# Reading a Minibinder Against the Toxin RelE

The target is the toxin RelE from Deinococcus.

Target sequence: MVIVETSVFTRRIQQFLVDDEHRELQSLLVARPHLGKVIQGGGGLRKTRYSYNNLGKSKALRLIYYYAETRQQLLMLYVYPKSETADLTKSQVAALRKLIEATYP

Starting minibinder, the first baseline: EVALSPENVARLRELAREEMARAKGPVSRVVFVFLVGDKAVHVSVRQEDGRIRVSVEVDPFEPEELAELDGKIRRFYRRYRREVEEALR

Computed backbone of the complex, before any changes:
């Protein structure tokens, strides 16, 4: 399966995960591409929580992605720590939907 | 201890370049992931300084697992080539 990362996602995920953890996340989503819940009004956007244990501390991230099933691709769009807390706004969802449409017309 | 065949590495590098070139929107990285049980191959491609850079990370596979992996890579390559040709019409 192919994972495609936006520049925003790549920059942000590097702030939270080391390379080994990033590859583990990639393998998880490739094995279970429907893992995330579909975001209503997102045109197929999914959100999931990714928990990891770094330096003995439990950390949690919210991952926003799209599974292009016909292309067998995962589009990794955004990631933020759960401590930032808010669900994406309707405006943010609309912006991410436009990126999906630009990537998979 | 047994590495991917040079032919498979060349195939994966070719596919990675094509996918990056075909990407629309703000794509910074493409990763091809192949799973055999709990082991994986990650082929990551990104664009730096106008150049495409490819990295390959391979778990330590047993010989029988390498045969399955080789089959997966060959099937993926053939499918990908067919899909690209269909898109070109």
């Amino acid at each position: 399966m192919v994972i495609v990362e936006t520049s925003v996602f790549t920059r942000r995920i590097q702030q939270f995960l080391v390379d080994d953890e990033h590859r583990e996340l990639q393998s998880l989503l490739v094995a279970r591409p429907h893992l995330g819940k579909v975001i209503q009004g997102g045109g197929g956007l999914r959100k999931t929580r990714y928990s990891y244990n770094n330096l003995g501390k439990s950390k949690a991230l919210r991952l926003i992605y799209y599974y292009a099933e016909t292309r067998q691709q995962l589009l990794m769009l955004y990631v933020y720590p759960k401590s930032e807390t808010a669900d994406l706004t309707k405006s943010q969802v609309a912006a991410l939907r436009k990126l999906i449409e630009a990537t998979y017309p | 201890e047994v590495a991917l065949s040079p032919e498979n590495v060349a195939r994966l590098r070719e596919l990675a370049r094509e996918e990056m070139a075909r990407a629309k929107g703000p794509v910074s990285r493409v990763v091809f992931v192949f799973l055999v049980g709990d082991k994986a191959v990650h082929v990551s491609v990104r664009q730096e300084d106008g150049r495409i850079r490819v990295s390959v990370e391979v778990d330590p596979f047993e010989p029988e697992e390498l045969a399955e992996l080789d089959g997966k890579i060959r099937r993926f390559y053939r499918r990908y080539r067919r899909e690209v040709e269909e898109a070109l019409r």

Every structure here is a computed model, and whether a change helps or hurts binding is likewise a computer prediction that no experiment has checked.

## 1. Pro26 and Arg29

Take the mutant with valine in place of Pro26 and glutamine in place of Arg29. Would it be a stronger or a weaker candidate for binding the target?

Neither; it is predicted to be about equivalent, so the baseline stays as it is. Pro26 sits in the loop before the binder's first strand, where its backbone hydrogen-bonds with target Ser7 and its ring rests against target Leu99. Valine keeps both contacts and also touches target Thr6. Arg29, on that strand, pairs its positive charge with target Glu5. Glutamine has no charge, so the salt bridge goes, but it still hydrogen-bonds to Glu5, and the backbone pairing there survives. Nearby, the binder's Ser28 loses its side-chain hydrogen bonds to target Thr10 and to the backbone of Glu5 and Thr6. Gains by His42 and Glu57 may offset that.

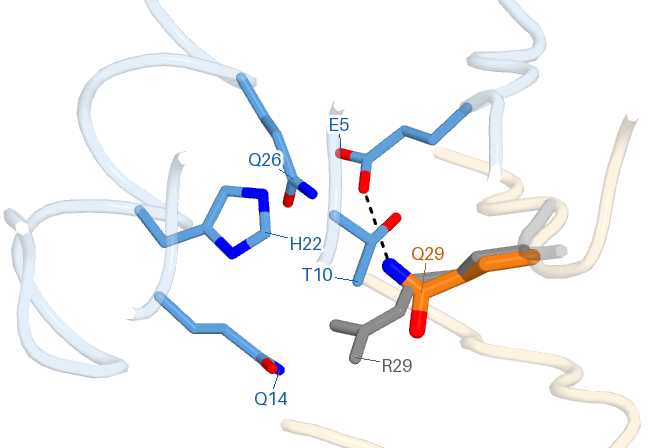
Glutamine in place of Arg29, with target residues Glu5, Thr10, Gln14, His22 and Gln26; the old side chain is gray, the new one orange and the target blue. Dashes in these pictures mark polar contacts in a single prediction; the description keeps to bonds found in a majority of the models.

## 2. Leu35

Could I trouble you to assess whether glutamine in place of Leu35 turns this minibinder into a better or a worse binder?

Neither; the prediction has it staying comparable, and the baseline is unchanged. Leu35 lies toward the end of the first strand, covering target Ser27, Val30 and Ala31. The polar glutamine holds no steady contact with the target, which looks like a poor trade for a greasy side chain. Elsewhere, though, the binder's Arg22 picks up contacts with target Arg71, Gln73 and Thr103, and these may make up for the loss.

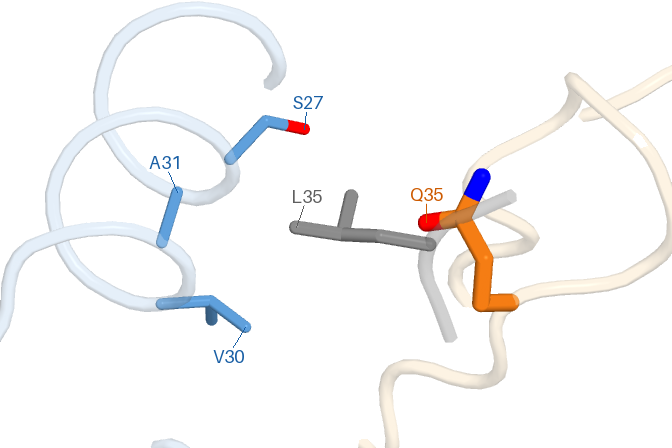
Glutamine in place of Leu35, with target residues Ser27, Val30 and Ala31.

## 3. His42

Hypothetically, would serine in place of His42 make this binder worse at binding the target or better?

Worse, by the prediction, and the baseline stands. His42, on the second strand, does several jobs: its side chain hydrogen-bonds to target Ser27 and to the backbone of target Arg23, and it lies against Arg23 and Gln26. Serine is much smaller and keeps only a faint touch on Arg23. The likely reason is simply lost reach. A new salt bridge between the binder's Asp59 and target Arg23 does not appear to compensate.

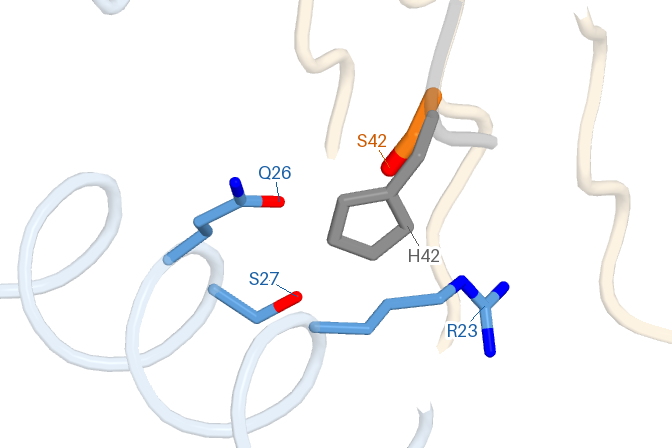
Serine in place of His42, with target residues Arg23, Gln26 and Ser27.

## 4. Val31 and Leu35

Can you tell me, please, whether binding to the target gets worse or better with alanine in place of Val31 and isoleucine in place of Leu35?

Worse, most likely, according to the model; the baseline is kept. Val31 is in the middle of the first strand. Its backbone pairs with target Ile3 and its side chain rests on target Gln26. Alanine keeps the backbone pairing but is too small to hold the contact with Gln26. Isoleucine at 35 still covers Ser27 and Val30 but no longer Ala31. The shrunken side chain at 31 is a plausible cause, yet the two swaps came together and cannot be separated here.

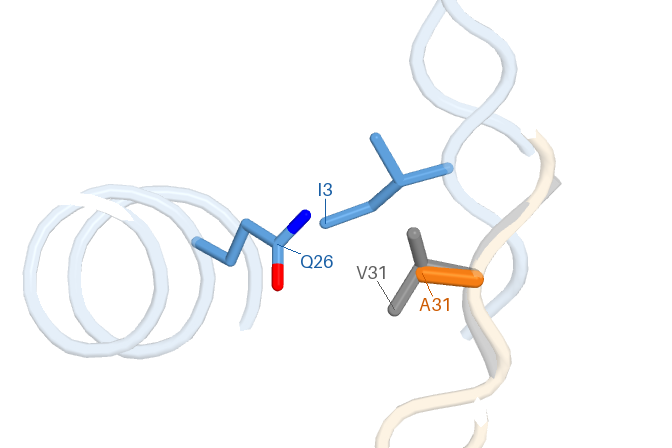
Alanine in place of Val31, with target residues Ile3 and Gln26.

## 5. Val31 and Glu57

Weaker or stronger: the binder with leucine in place of Val31 and lysine in place of Glu57?

Weaker, the prediction says, so the baseline holds. The bulkier leucine keeps the backbone pairing with target Ile3, but its side chain shifts from target Gln26 to Ile3 and Glu5. Glu57, on the third strand, lies against target Arg23. Lysine stays against it too, but now places a positive charge beside another positive charge. Either the misplaced bulk or the repulsion could be to blame, and this mutant cannot say which.

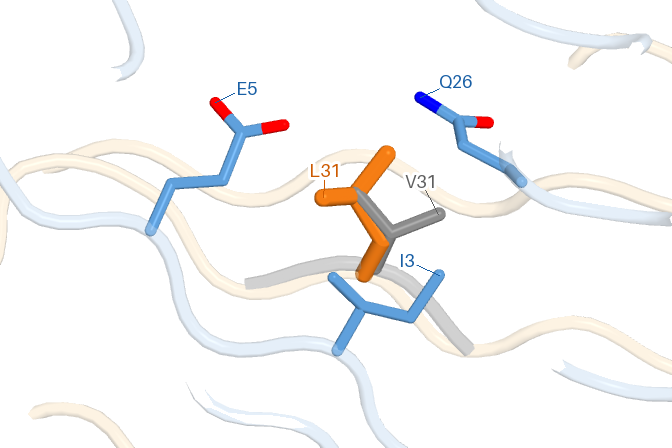
Leucine in place of Val31, with target residues Ile3, Glu5 and Gln26.

## 6. Glu57

Now a single swap: arginine in place of Glu57. Would this mutant be a stronger or a weaker candidate for binding the target?

Stronger, it seems from the prediction, and it becomes the new baseline, with Arg57 carried forward. The contacts do not explain the gain. Arginine lies against target Arg23 much as glutamate did, but it brings a like charge close, which on charge alone should be unfavorable. No other contact changes. The lesson is one of caution: a simple tally of charges would have pointed the other way.

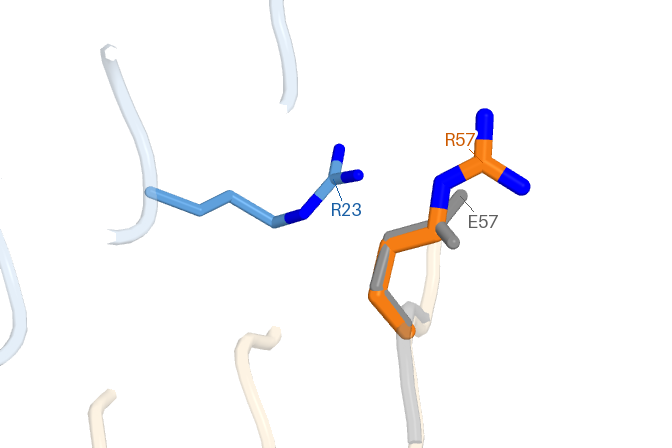
Arginine in place of Glu57, with target residue Arg23.

## 7. Glu19 and Arg29

Could I trouble you to assess whether aspartate in place of Glu19, together with lysine in place of Arg29, gives a better or a worse binder?

A worse binder, as predicted, and the baseline remains the one with Arg57. Glu19, on the first helix, hydrogen-bonds to target Gln73. Aspartate has the same charge on a shorter side chain, and it makes no steady contact. Lysine at 29 keeps its backbone pairing and its place against target Glu5, but the salt bridge seen with arginine is gone. Reach lost at 19 is a reasonable suspect, though the swap at 29 may share the blame.

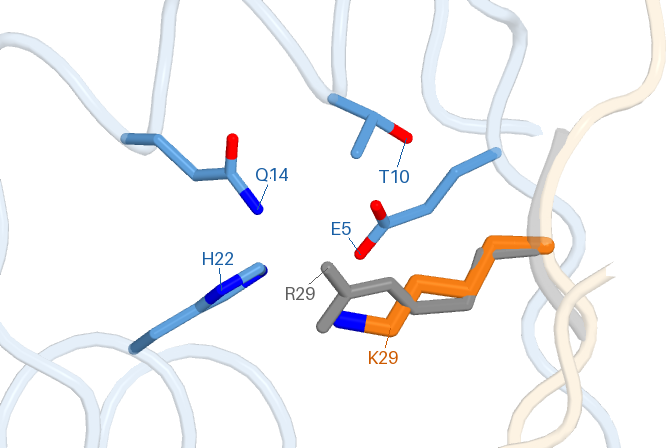
Lysine in place of Arg29, with target residues Glu5, Thr10, Gln14 and His22.

## 8. Val33 and Phe76

Hypothetically, would phenylalanine in place of Val33 and isoleucine in place of Phe76 make this binder worse at binding the target or better?

Worse, and by a wide margin in the prediction; the baseline is untouched. In it, Val33 on the first strand pairs its backbone with target Met1 and rests against target Val30, while Phe76 on the second helix covers target Val2. For the mutant, the model cannot settle on a reliable placement, so there are no new contacts to read. Phenylalanine is far larger than valine and may not fit at 33, but isoleucine also removes an aromatic ring at 76, and the two effects are not separated.

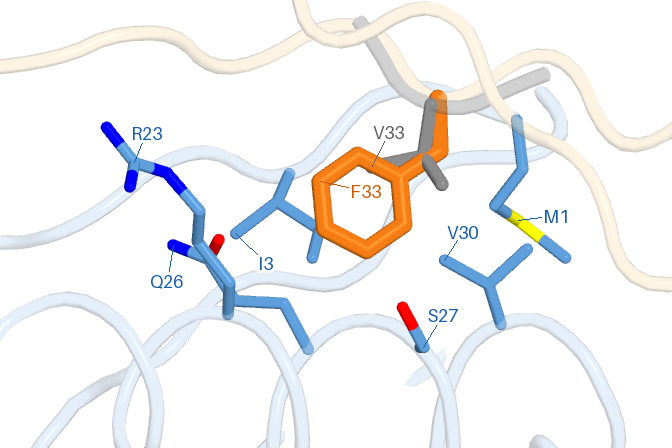
Phenylalanine in place of Val33, with target residues Met1, Ile3, Arg23, Gln26, Ser27 and Val30.

## 9. Ser28 and Ala40

Can you tell me, please, whether binding to the target gets worse or better with proline in place of Ser28 and histidine in place of Ala40?

Worse, most likely, and the predicted drop is large, so the baseline stays. Ser28 opens the first strand. Its backbone pairs with target Glu5, and its side chain hydrogen-bonds to target Thr10 and to the backbone of Thr6. Proline still touches Thr6, Ser7 and Thr10 but makes none of those hydrogen bonds. Histidine at 40, on the second strand, gains a hydrogen bond to target Ser27, where alanine had only grazed it. The probable culprit is proline, which has no hydroxyl and suits a paired strand badly, though no mutant tests it alone.

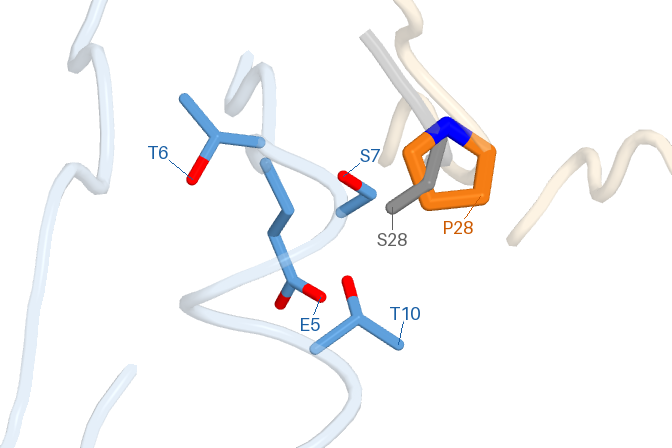
Proline in place of Ser28, with target residues Glu5, Thr6, Ser7 and Thr10.

## 10. Val31

Weaker or stronger: the binder with aspartate in place of Val31?

Weaker, in the model's estimate, and the baseline is retained. Aspartate keeps the backbone pairing with target Ile3, stays against target Gln26 and even adds a hydrogen bond to it. But it also sets a negative charge near target Glu5, and the neighboring Arg29 loses its salt bridge to that same Glu5. Repulsion between like charges is the likely reason. Here the swap stands alone, so the preference for valine over aspartate is clear within the predictions.

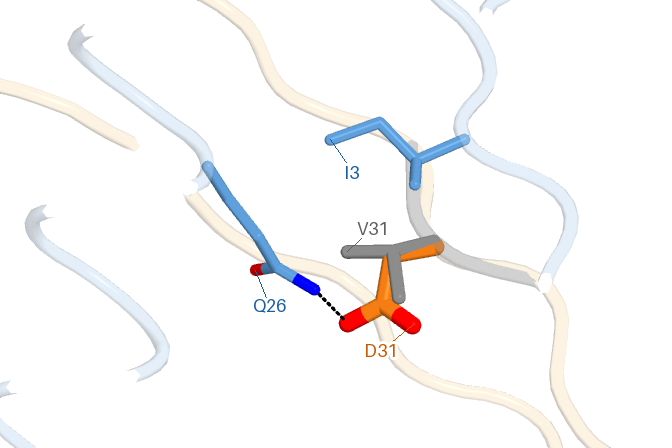
Aspartate in place of Val31, with target residues Ile3 and Gln26.

## 11. Lys24 and Phe76

Consider arginine in place of Lys24 and tyrosine in place of Phe76. Would this mutant be a stronger or a weaker candidate for binding the target?

Stronger, it seems from the prediction, so this mutant becomes the baseline, now carrying Arg24, Arg57 and Tyr76. Lys24, in the loop after the first helix, only brushed target Ala102 and Thr103. The larger arginine settles against target Pro105, at the chain's end. Tyrosine keeps an aromatic ring at 76 but has a lighter touch on target Val2 than phenylalanine had. The new contact at 24 may be what helps, but the swaps were made together, so neither earns the credit alone.

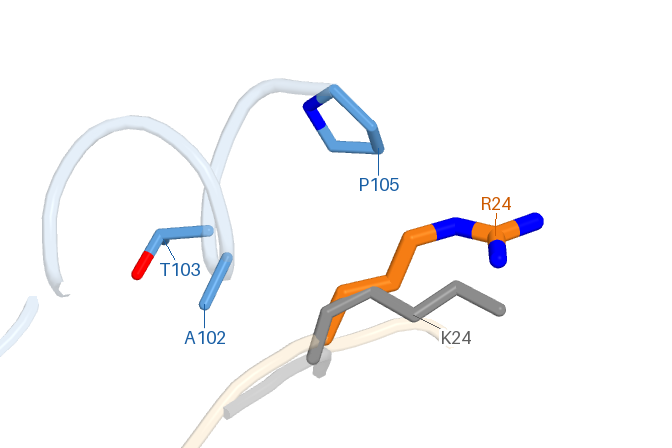
Arginine in place of Lys24, with target residues Ala102, Thr103 and Pro105.

## 12. Val41 and Tyr76

Could I trouble you to assess whether leucine in place of Val41, with phenylalanine in place of Tyr76, turns this into a better or a worse binder?

A much worse binder, the prediction says, and the baseline keeps its tyrosine. Val41, on the second strand, has no steady contact with the target, and neither does leucine. Phenylalanine restores the fuller contact with target Val2. The interface therefore looks no poorer at either position, and the contacts leave the drop unexplained. Since phenylalanine sat at 76 in the earlier baselines, the larger side chain at 41 deserves suspicion, but only that.

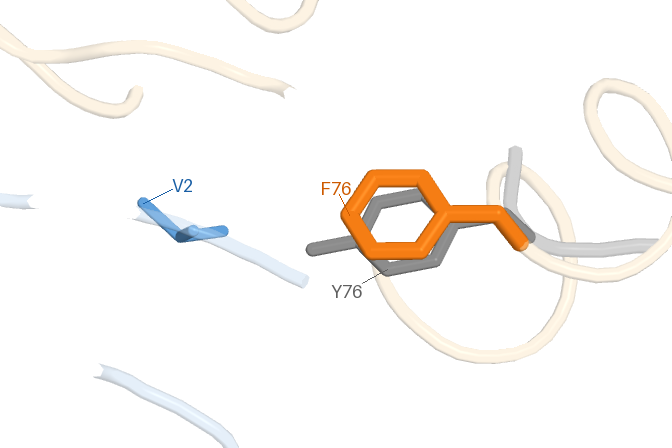
Phenylalanine in place of Tyr76, with target residue Val2.

## 13. Glu68 and Ile73

Hypothetically, would arginine in place of Glu68 and valine in place of Ile73 make this binder worse at binding the target or better?

Far worse, as predicted; the baseline does not move. Both residues are on the second helix, and neither has a steady contact with the target before or after. The visible changes lie elsewhere: Ser28 loses a hydrogen bond to the backbone of target Glu5, and Leu35 lets go of target Ser27. Those small losses hardly account for so large a fall. Reversing a charge might disturb the binder itself, but nothing in the contacts shows it.

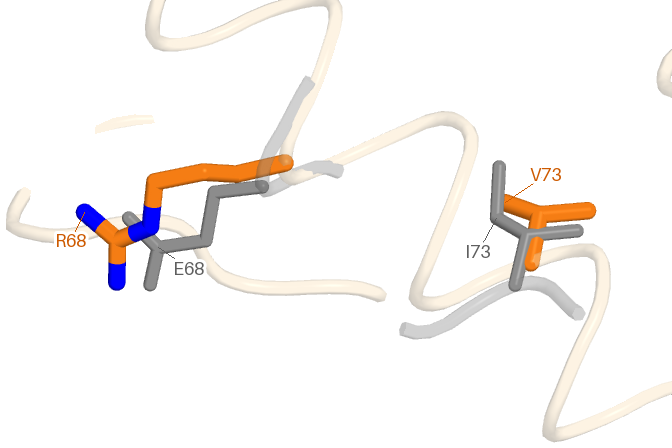
Arginine in place of Glu68 and valine in place of Ile73; no target residue is close enough to be drawn.

## 14. Asp59

Can you tell me, please, whether binding to the target gets worse or better with glutamate in place of Asp59?

Worse, most likely, and by a large predicted margin, so the baseline is kept. Asp59 is in a loop after the third strand, with no steady contact with the target, and glutamate makes none either. The charge is the same; only the length differs. Contacts shift at a distance: Arg24 leaves target Pro105 and Pro26 leaves Leu99, while Arg22 gains contacts with target Arg71 and Gln73. Why so modest a swap should cost so much is not explained.

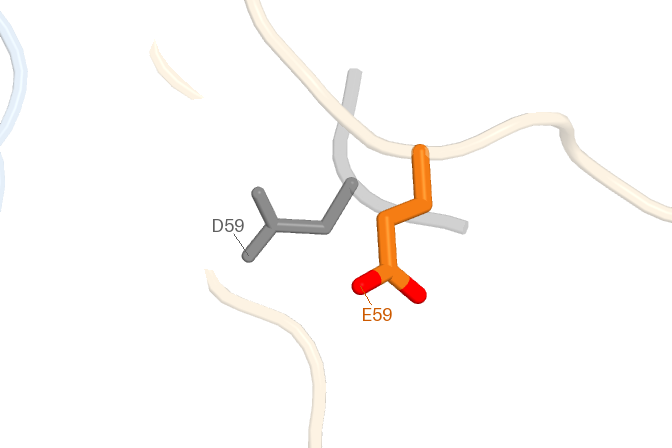
Glutamate in place of Asp59; no target residue is close enough to be drawn.

## 15. Glu19 and Asp59

Weaker or stronger: the binder with leucine in place of Glu19 and glutamate in place of Asp59?

Far weaker, by the prediction, and the baseline survives. Glu19 hydrogen-bonds to target Gln73, which leucine's nonpolar side chain cannot do. The model gives no dependable placement for this mutant, so its contacts cannot be read. The lost polar partner may matter, but glutamate at 59 was already predicted to be very costly alone, so this result says little about position 19.

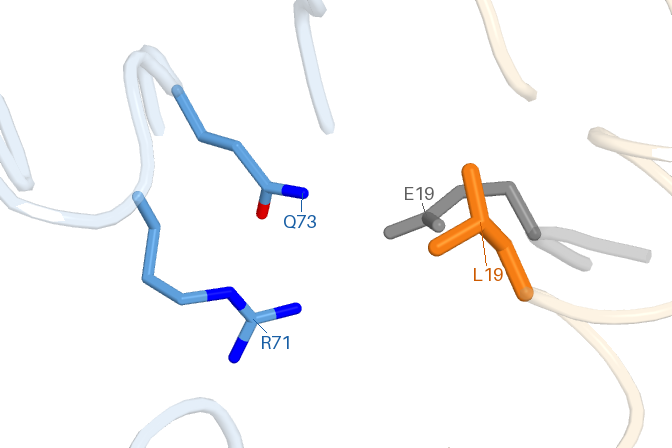
Leucine in place of Glu19, laid onto the earlier design's pose, with target residues Arg71 and Gln73.

## 16. Glu19 and Ile73

Suppose leucine replaces Glu19 again, this time with valine in place of Ile73. Would the mutant be a stronger or a weaker candidate for binding the target?

Much weaker, it seems from the prediction, and the baseline stands. Again the model finds no trustworthy placement. Leucine cannot replace glutamate's hydrogen bond to target Gln73, which fits the result. Yet valine at 73 also featured in an earlier mutant with a large predicted loss, so the blame remains shared.

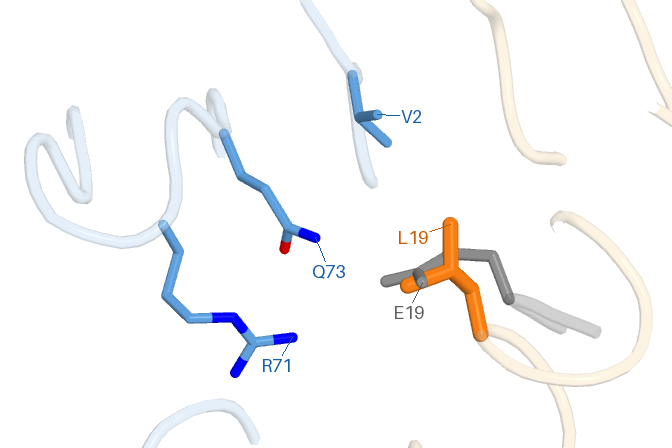
Leucine in place of Glu19, laid onto the earlier design's pose, with target residues Val2, Arg71 and Gln73.

## The best design

The best design is the last baseline: the starting minibinder with Arg24, Arg57 and Tyr76. It is predicted to be a far stronger binder than the start.

Final sequence: EVALSPENVARLRELAREEMARARGPVSRVVFVFLVGDKAVHVSVRQEDGRIRVSVRVDPFEPEELAELDGKIRRYYRRYRREVEEALR

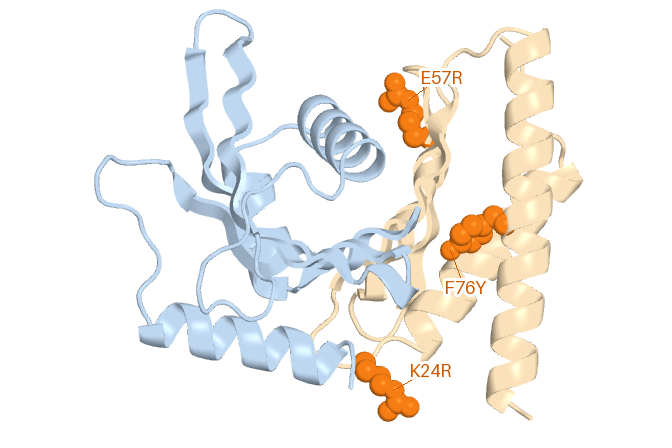
The whole final complex, with the target pale blue, the binder pale orange and the side chains that differ from the start shown as orange spheres.

## What this target wants from a binder

The predictions favor a binder whose first strand, from Ser28 to Val33, pairs by its backbone with the target's opening stretch, Met1 to Glu5. At 28 they favor a small, hydrogen-bonding side chain and speak against proline, though proline was tried only alongside another swap. At 31 they favor valine: aspartate alone is worse, and alanine and leucine fared worse in company. At 33, valine is the safer choice, with phenylalanine suspect but not isolated.

Around that strand, His42 suits the patch formed by target Arg23, Gln26 and Ser27, and serine is too small to replace it. Glu19 appears to want both its length and its polarity to reach target Gln73, since aspartate and leucine each appeared only in weaker mutants, always with a partner. Arg29 matches target Glu5 by charge; glutamine was tolerated in one pair, while lysine appeared in a weaker one. Leu35 proves more forgiving, as glutamine alone left the prediction about level.

Arginine at 57 is favored over glutamate despite the nearby target Arg23, for reasons the contacts do not show. Arginine at 24 and tyrosine at 76 are favored as a pair, and every baseline had an aromatic residue at 76.

What to avoid, on these predictions, is a negative charge at 31 near target Glu5, and casual changes away from the interface. Asp59 touches nothing on the target, yet lengthening it to glutamate was predicted to be very costly.